# Shaping a minibinder against PtsN

The starting design is a helical minibinder of 92 residues set against PtsN, the PTS IIA-like nitrogen regulatory protein from Oceanospirillales. All structures and binding effects here are computed, and none has been tested experimentally.

Target sequence: MTDLEHILTVERTLVGAPGNSKKKALELISEHLQQAEPGLQADQIFTSLNERERLGSTGFGNGVAIPHCRLEGCRQPVGMLVRLAEAIDFDAMDQKKVDLLFALVVPQEASNEHLQLLSRIAERFSDDDRLTRLRAADTPEALFNAFVRD

Starting binder: SEEEEEEREREKLIQAIIVGIFIAIDMLAMYKEGEDIDLEEVEKLIKKIVDLYKRAAKFGGEAKKILKRAAKRLNKLRKEVKKELKKEKKKK

Computed backbone of the complex, before any changes:
């Protein structure tokens, strides 16, 4: 068990999500996060995620992206894990299409926590066995468990 | 096997390079927004990433395309951080 289970829930975990482009995937994420965190607005989340993407793609590699942003009005770090129905172009560093996304939204004032969370999330995706389990998951519960459990 | 272990080491180096670049981009953006970011720490991070890149560049194979894109991004970051550091020193 990792301490990442404090920023992710089964309700913020999707399997087979629609979205055939970076824009649509980020829109889906933004809308779902608004539902889970009523104090946040989907258009604010989407705008902030895109602003970060413009500094350089958050496509990590091996089919994984970690879109992230700091957001005013966000009170605590919030994660969302998505496996897309179809891999999409994300301009990843390895030029591979992305089917796994972990979106991270943090408070505007949580500078150091933001950086530490990114490193830990990337570490979870660096394990080939975990990637296999993430891609084999049939339910949101299985996908969540593959990410947070060892 | 030794070949499987070498490929795994190469993949770990590439992943560390990419994560480091993400973090450096975020730290520089935070600095430009007025956050209390130590640019010398960003420079140290970039130097560590360059060292990882040099180690990874000794391995051939499909990693060449990834490393070429990483080097381009890394060089852009190095230039920008040096520029910002010069501005800080002139203000003192």
């Amino acid at each position: 068990m990792t301490d990442l289970e404090h920023i992710l829930t089964v309700e913020r975990t999707l399997v087979g999500a629609p979205g055939n482009s970076k824009k649509k995937a980020l829109e889906l994420i933004s809308e779902h996060l608004q539902q889970a965190e009523p104090g946040l607005q989907a258009d604010q989340i989407f705008t902030s995620l895109n602003e970060r993407e413009r500094l350089g793609s958050t496509g990590f590699g091996n089919g994984v992206a970690i879109p992230h942003c700091r957001l005013e009005g966000c009170r605590q770090p919030v994660g969302m894990l998505v496996r897309l129905a179809e891999a999409i172009d994300f301009d990843a560093m390895d030029q591979k299409k992305v089917d796994l996304l972990f979106a991270l939204v943090v408070p505007q004032e949580a500078s150091n926590e933001h950086l530490q969370l990114l490193s830990r999330i990337a570490e979870r995706f660096s394990d080939d066995d975990r990637l296999t389990r993430l891609r084999a998951a049939d339910t949101p519960e299985a996908l969540f468990n593959a990410f947070v459990r060892d | 096997s030794e070949e499987e272990e070498e490929e795994r080491e190469r993949e770990k180096l590439i992943q560390a390079i990419i994560v480091g670049i993400f973090i450096a981009i975020d730290m520089l953006a935070m600095y430009k927004e007025g956050e209390d970011i130590d640019l010398e720490e960003v420079e140290k991070l970039i130097k560590k990433i360059v060292d990882l890149y040099k180690r990874a560049a000794k391995f051939g194979g499909e990693a060449k395309k990834i490393l070429k894109r990483a080097a381009k991004r890394l060089n852009k970051l190095r230039k920008e951080v040096k520029k910002e550091l010069k501005k800080e020193k002139k203000k003192k």

The binder's first helix lays Ile18, Val19 and Phe22 against target Phe60. Farther along, binder Asp26 pairs with target Arg52, while binder Met30, Glu33 and Glu35 meet target Arg70. The third helix touches the target loop around Met93.

Each candidate makes substitutions in the binder and is compared with the baseline, the best design so far.

## Arg8Lys and Ile18Phe

What do Arg8Lys and Ile18Phe do together?

Prediction: Affinity is expected to stay about the same, so the baseline stands. Phe18 keeps isoleucine's contacts with target Phe60 and Met93 and adds Asp94, but binder Gln15 loses target Ser126. Neither residue at position 8 touches the target steadily.

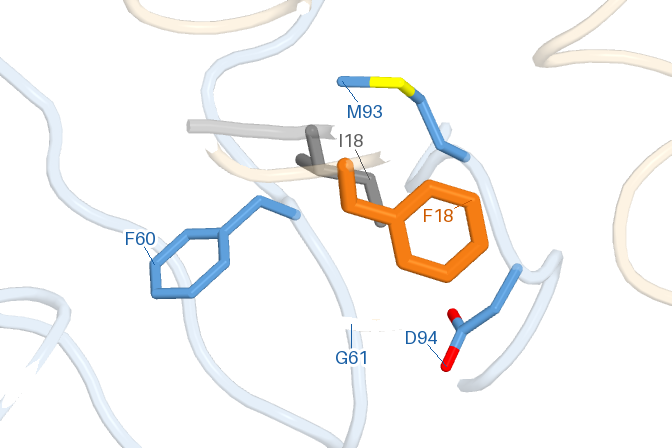
Ile18Phe beside target Phe60, Met93 and Asp94, with the old side chain gray, the new one orange and target residues blue. Throughout, dashed lines are the polar contacts of just the one model drawn; the discussion ignores those that don't recur across predictions.

## Ile23Leu and Asp26Glu

How does the binder take Ile23Leu with Asp26Glu?

Prediction: The pair is expected to reduce affinity sharply and is dropped. Glu26 keeps aspartate's bonds to target Arg52, His68 and His114, and Leu23 settles against target Ser119. Neighboring contacts with target Leu55, Thr58 and Phe60 are lost, so the longer acid may disturb the helix's seating.

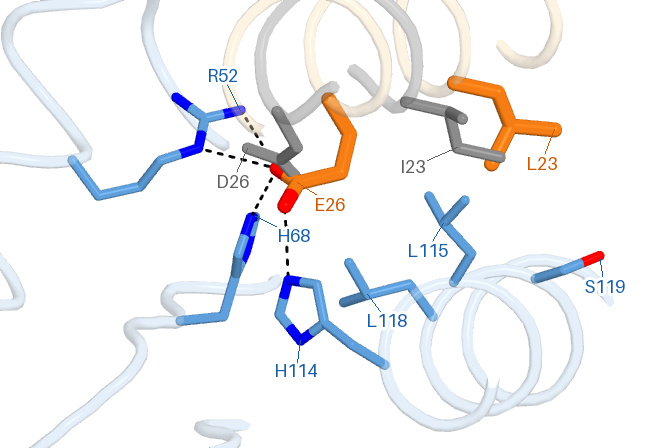
Asp26Glu and Ile23Leu near target Arg52, His68, His114 and Ser119.

## Glu33Val and Glu35Gly

What follows from Glu33Val and Glu35Gly?

Prediction: These substitutions are expected to reduce affinity and are not kept. Both glutamates form salt bridges with target Arg70, whereas valine only grazes it and glycine makes no steady contact. Leaving that positive charge without either partner is a plausible cost.

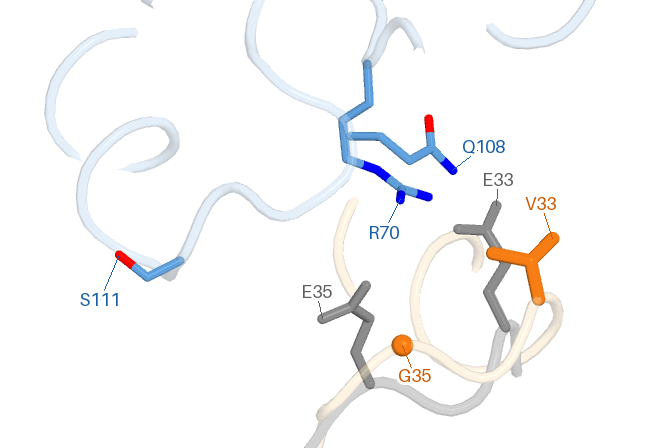
Glu33Val and Glu35Gly near target Arg70.

## Glu35Lys and Arg69Gln

How do Glu35Lys and Arg69Gln fare?

Prediction: Little change in affinity is expected, and the baseline stays. Lys35 replaces a salt bridge with a like charge near target Arg70. Gln69 gives up arginine's bridge to target Asp91 but still touches Met93. Both bridges appear dispensable.

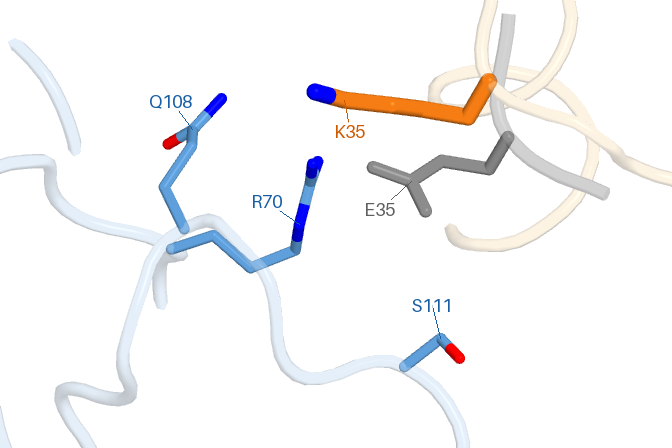
Glu35Lys near target Arg70.

## Met30Tyr

What does Met30Tyr bring?

Prediction: It is expected to enhance affinity and becomes the baseline. Tyrosine keeps methionine's contacts with target Arg70 and Ser111, and also packs against and hydrogen-bonds to His114. A broad ring with a polar tip seems suited to this polar patch.

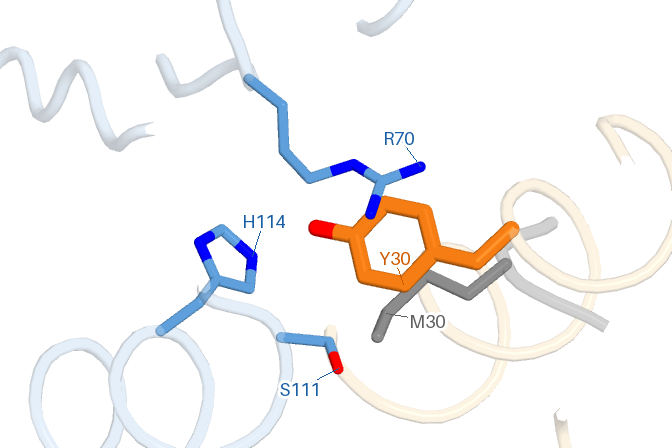
Met30Tyr among target Arg70, Ser111 and His114.

## Phe22Leu

What happens with Phe22Leu?

Prediction: Leucine is expected to reduce affinity, so phenylalanine stays. The ring rests on target Thr58 and Phe60, which leucine only brushes, suggesting that its shape fits this surface poorly.

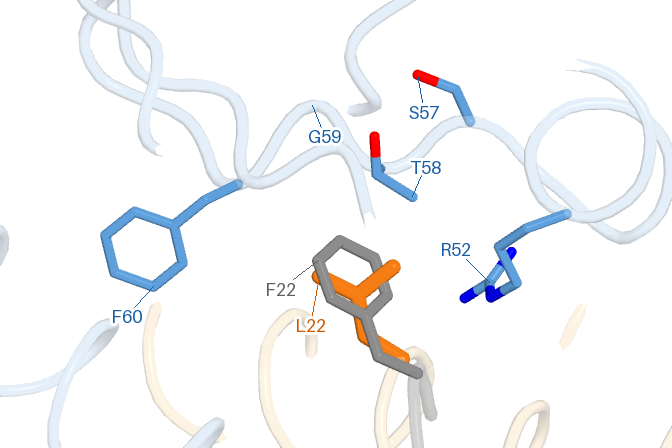
Phe22Leu beside target Thr58 and Phe60.

## Ile18Glu and Tyr30Asp

What comes of adding acids through Ile18Glu and Tyr30Asp?

Prediction: They are expected to reduce affinity and are discarded. Asp30 bridges to target Arg70 and still bonds to His114, but lacks tyrosine's packing. Glu18 loses isoleucine's hold on target Phe60 and Met93, and the binder shifts. The new bridge apparently cannot repay the lost packing.

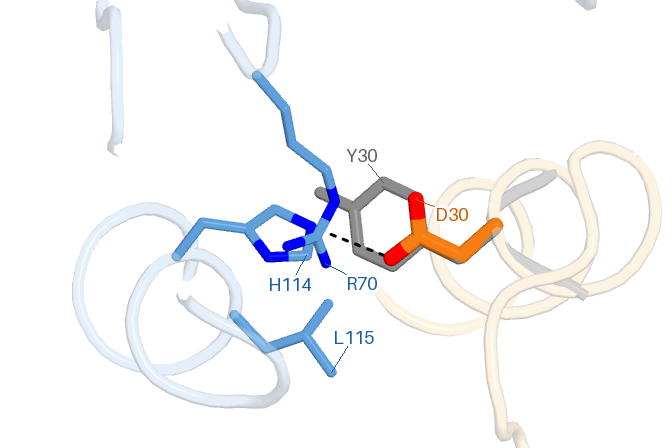
Tyr30Asp near target Arg70 and His114, with the old binder laid onto the new pose.

## Phe22Leu and Tyr30Lys

How does Phe22Leu behave alongside Tyr30Lys?

Prediction: This candidate is expected to reduce affinity and is set aside. Leu22 again makes only glancing contact. Lys30 loses the hydrogen bond to target His114 and brings positive charge near target Arg70. Phe22Leu is unfavorable alone, so lysine's share is unclear.

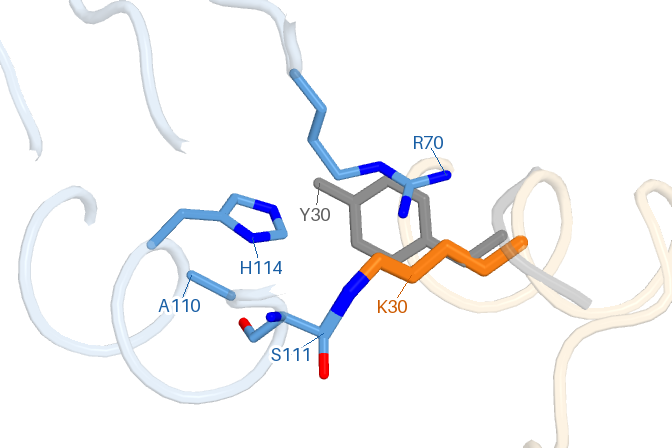
Tyr30Lys near target Arg70 and His114.

## Ile18Leu and Ala29Gly

What is the effect of Ile18Leu with Ala29Gly?

Prediction: They are expected to reduce affinity greatly, leaving the baseline in place. Leu18 keeps target Met93 but loses Phe60. Gly29, like alanine, hardly reaches target Leu55, though glycine can destabilize a helix. Either change could be responsible.

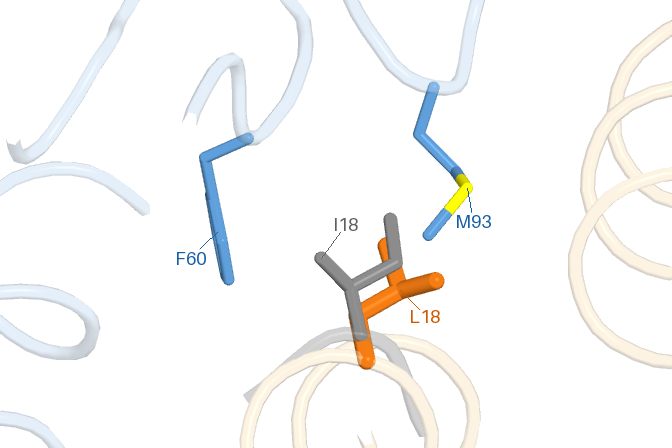
Ile18Leu beside target Phe60 and Met93.

## Asp26Val

What does Asp26Val do?

Prediction: Valine is expected to reduce affinity and is not adopted. The salt bridge to target Arg52 and hydrogen bonds to His68 and His114 disappear, and the binder shifts. This suggests that aspartate's polar bonds help locate the helix.

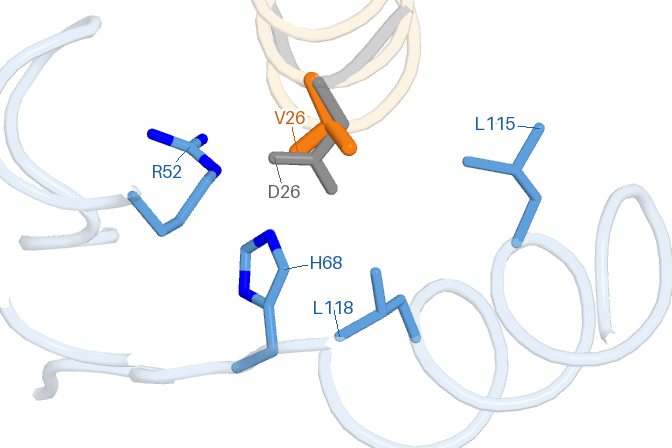
Asp26Val near target Arg52 and His68, with the old binder laid onto the new pose.

## Ala29Ile and Glu35Gln

Where do Ala29Ile and Glu35Gln lead?

Prediction: The pair is expected to reduce affinity substantially and is dropped. Ile29 gains packing on target Leu55 while binder Ile25 loses it, perhaps through crowding. Gln35 trades target Arg70 for a hydrogen bond to Ala110's backbone. These contacts do not explain so large a loss.

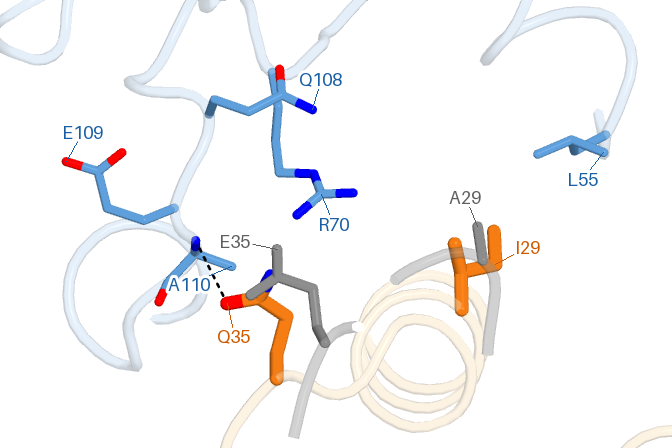
Ala29Ile and Glu35Gln near target Leu55, Arg70 and Ala110.

## Phe22Ile and Ile66Leu

What results from Phe22Ile plus Ile66Leu?

Prediction: Together they are expected to enhance affinity, and both enter the baseline. Ile22 keeps target Thr58 and Phe60 and adds Met93, while Leu66 sits more loosely on target Met93 and Asp94. Isoleucine's branching near the backbone may fit where leucine's shape does not, though neither substitution is tested alone.

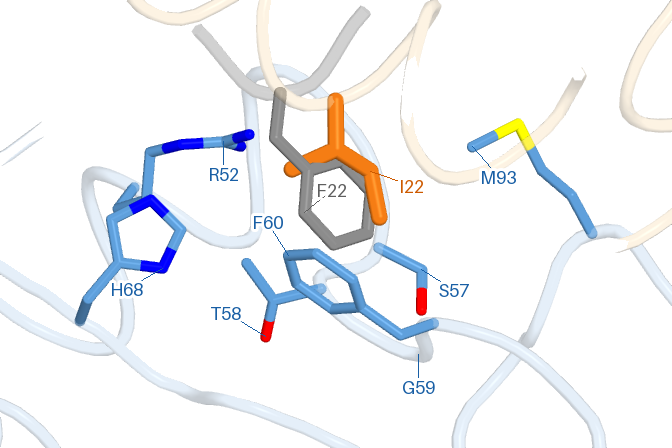
Phe22Ile among target Thr58, Phe60 and Met93.

## Arg8Lys and Ala70Arg

How does the binder respond to Arg8Lys and Ala70Arg?

Prediction: They are expected to reduce affinity and are not retained. In this baseline, binder Arg8 bridges to target Asp128, a contact lysine loses. The binder's new Arg70 touches target Met93 just as alanine does, while binder Arg69 loses target Gln95. The lost bridge or added bulk could matter.

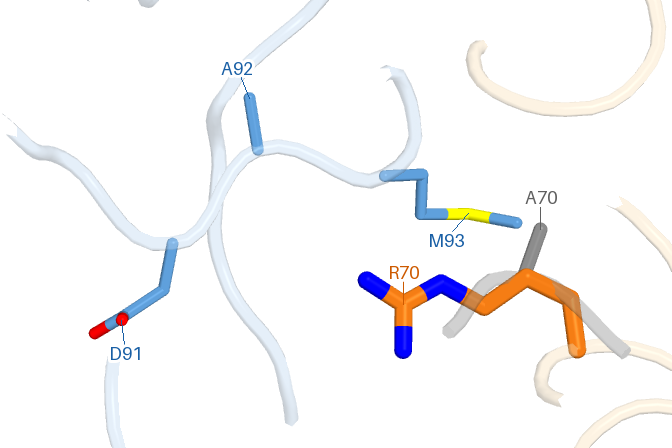
Ala70Arg near target Met93.

## Val19Phe and Lys32Arg

What changes with Val19Phe and Lys32Arg?

Prediction: This pair is expected to enhance affinity and is carried forward. Valine rests only on target Phe60, whereas the ring also covers Leu118, Ser119 and Ala122. Position 32 has no steady target contact either way, so the broader packing is the likelier, though unproven, cause.

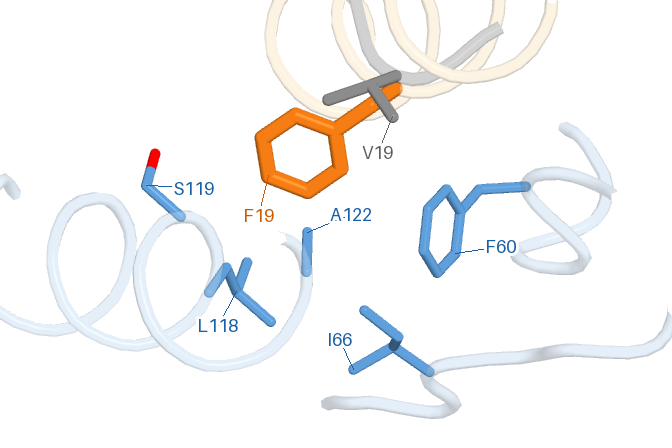
Val19Phe among target Phe60, Leu118, Ser119 and Ala122.

## Glu35Leu and Arg73Lys

What about Glu35Leu with Arg73Lys?

Prediction: Affinity is expected to hold roughly steady, and the baseline is unchanged. Leu35 gives up the bridge to target Arg70. Lys73 loses arginine's contact with target Met93 but preserves its hydrogen bond to Leu55's backbone.

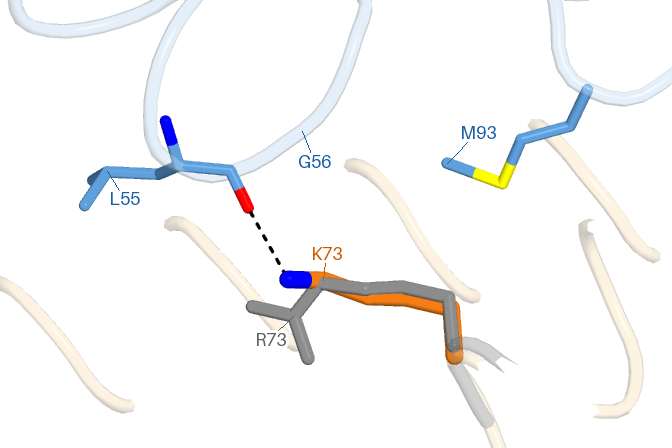
Arg73Lys near target Leu55 and Met93.

## Asp26His and Glu33Trp

How do the rings of Asp26His and Glu33Trp fare?

Prediction: They are expected to reduce affinity markedly and are discarded. His26 still bonds to target His68 but loses the bridge to Arg52, and Trp33 loses the bridge to target Arg70. Binder Tyr30 also stops bonding to target His114. Bulky rings seem poor replacements for these acids.

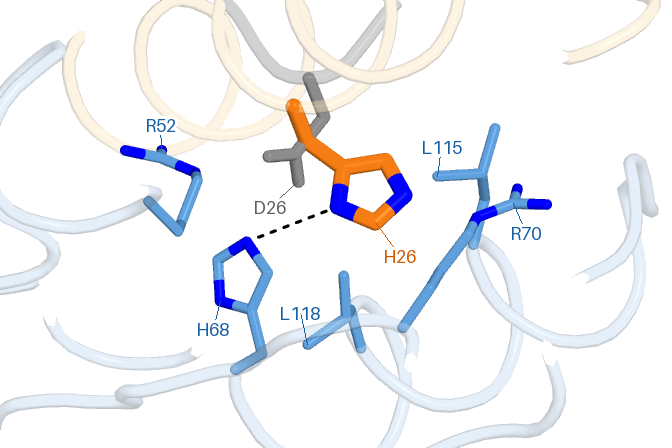
Asp26His near target Arg52 and His68.

## Glu35Leu

What does Glu35Leu do on its own?

Prediction: It is expected to leave affinity essentially unchanged, so glutamate stays. Leucine only skims target Arg70, and the lost bridge seems to cost little, perhaps because binder Glu33 still supplies one.

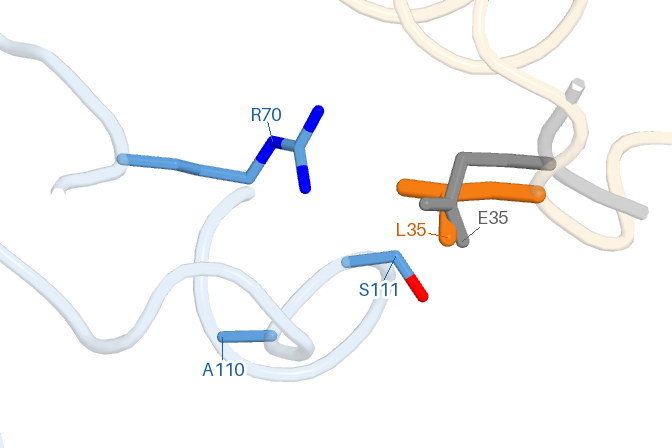
Glu35Leu near target Arg70, Ala110 and Ser111.

## The resulting design

The best design carries Val19Phe, Phe22Ile, Met30Tyr, Lys32Arg and Ile66Leu. It is expected to bind far better than the start, and its interface is modeled with confidence.

Final binder: SEEEEEEREREKLIQAIIFGIIIAIDMLAYYREGEDIDLEEVEKLIKKIVDLYKRAAKFGGEAKKLLKRAAKRLNKLRKEVKKELKKEKKKK

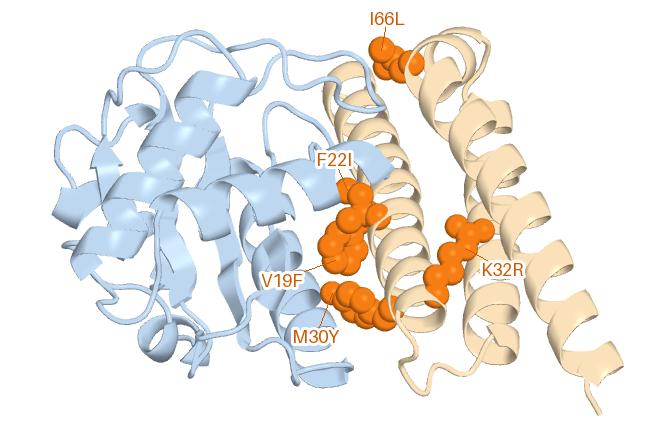
The final complex, with the target pale blue, the binder pale orange and side chains that differ from the start as orange spheres.

## What PtsN wants from a binder

The predictions favor hydrophobic coverage of target Phe60 and Met93, with isoleucine or phenylalanine at binder position 18, phenylalanine at 19 and isoleucine at 22, the last alongside Leu66.

At the polar patch, they favor aspartate at binder position 26, facing target Arg52 and His68, and tyrosine at 30, reaching target His114. Keeping binder Glu33 opposite target Arg70 also looks useful, while position 35 is more forgiving.

They disfavor leucine at binder position 22 and every tested replacement of Asp26. Changing binder Ala29, placing leucine or glutamate at 18, a charge at 30 or arginine at 70 also fares poorly, though only in paired substitutions. Extra contacts alone do not guarantee a predicted gain.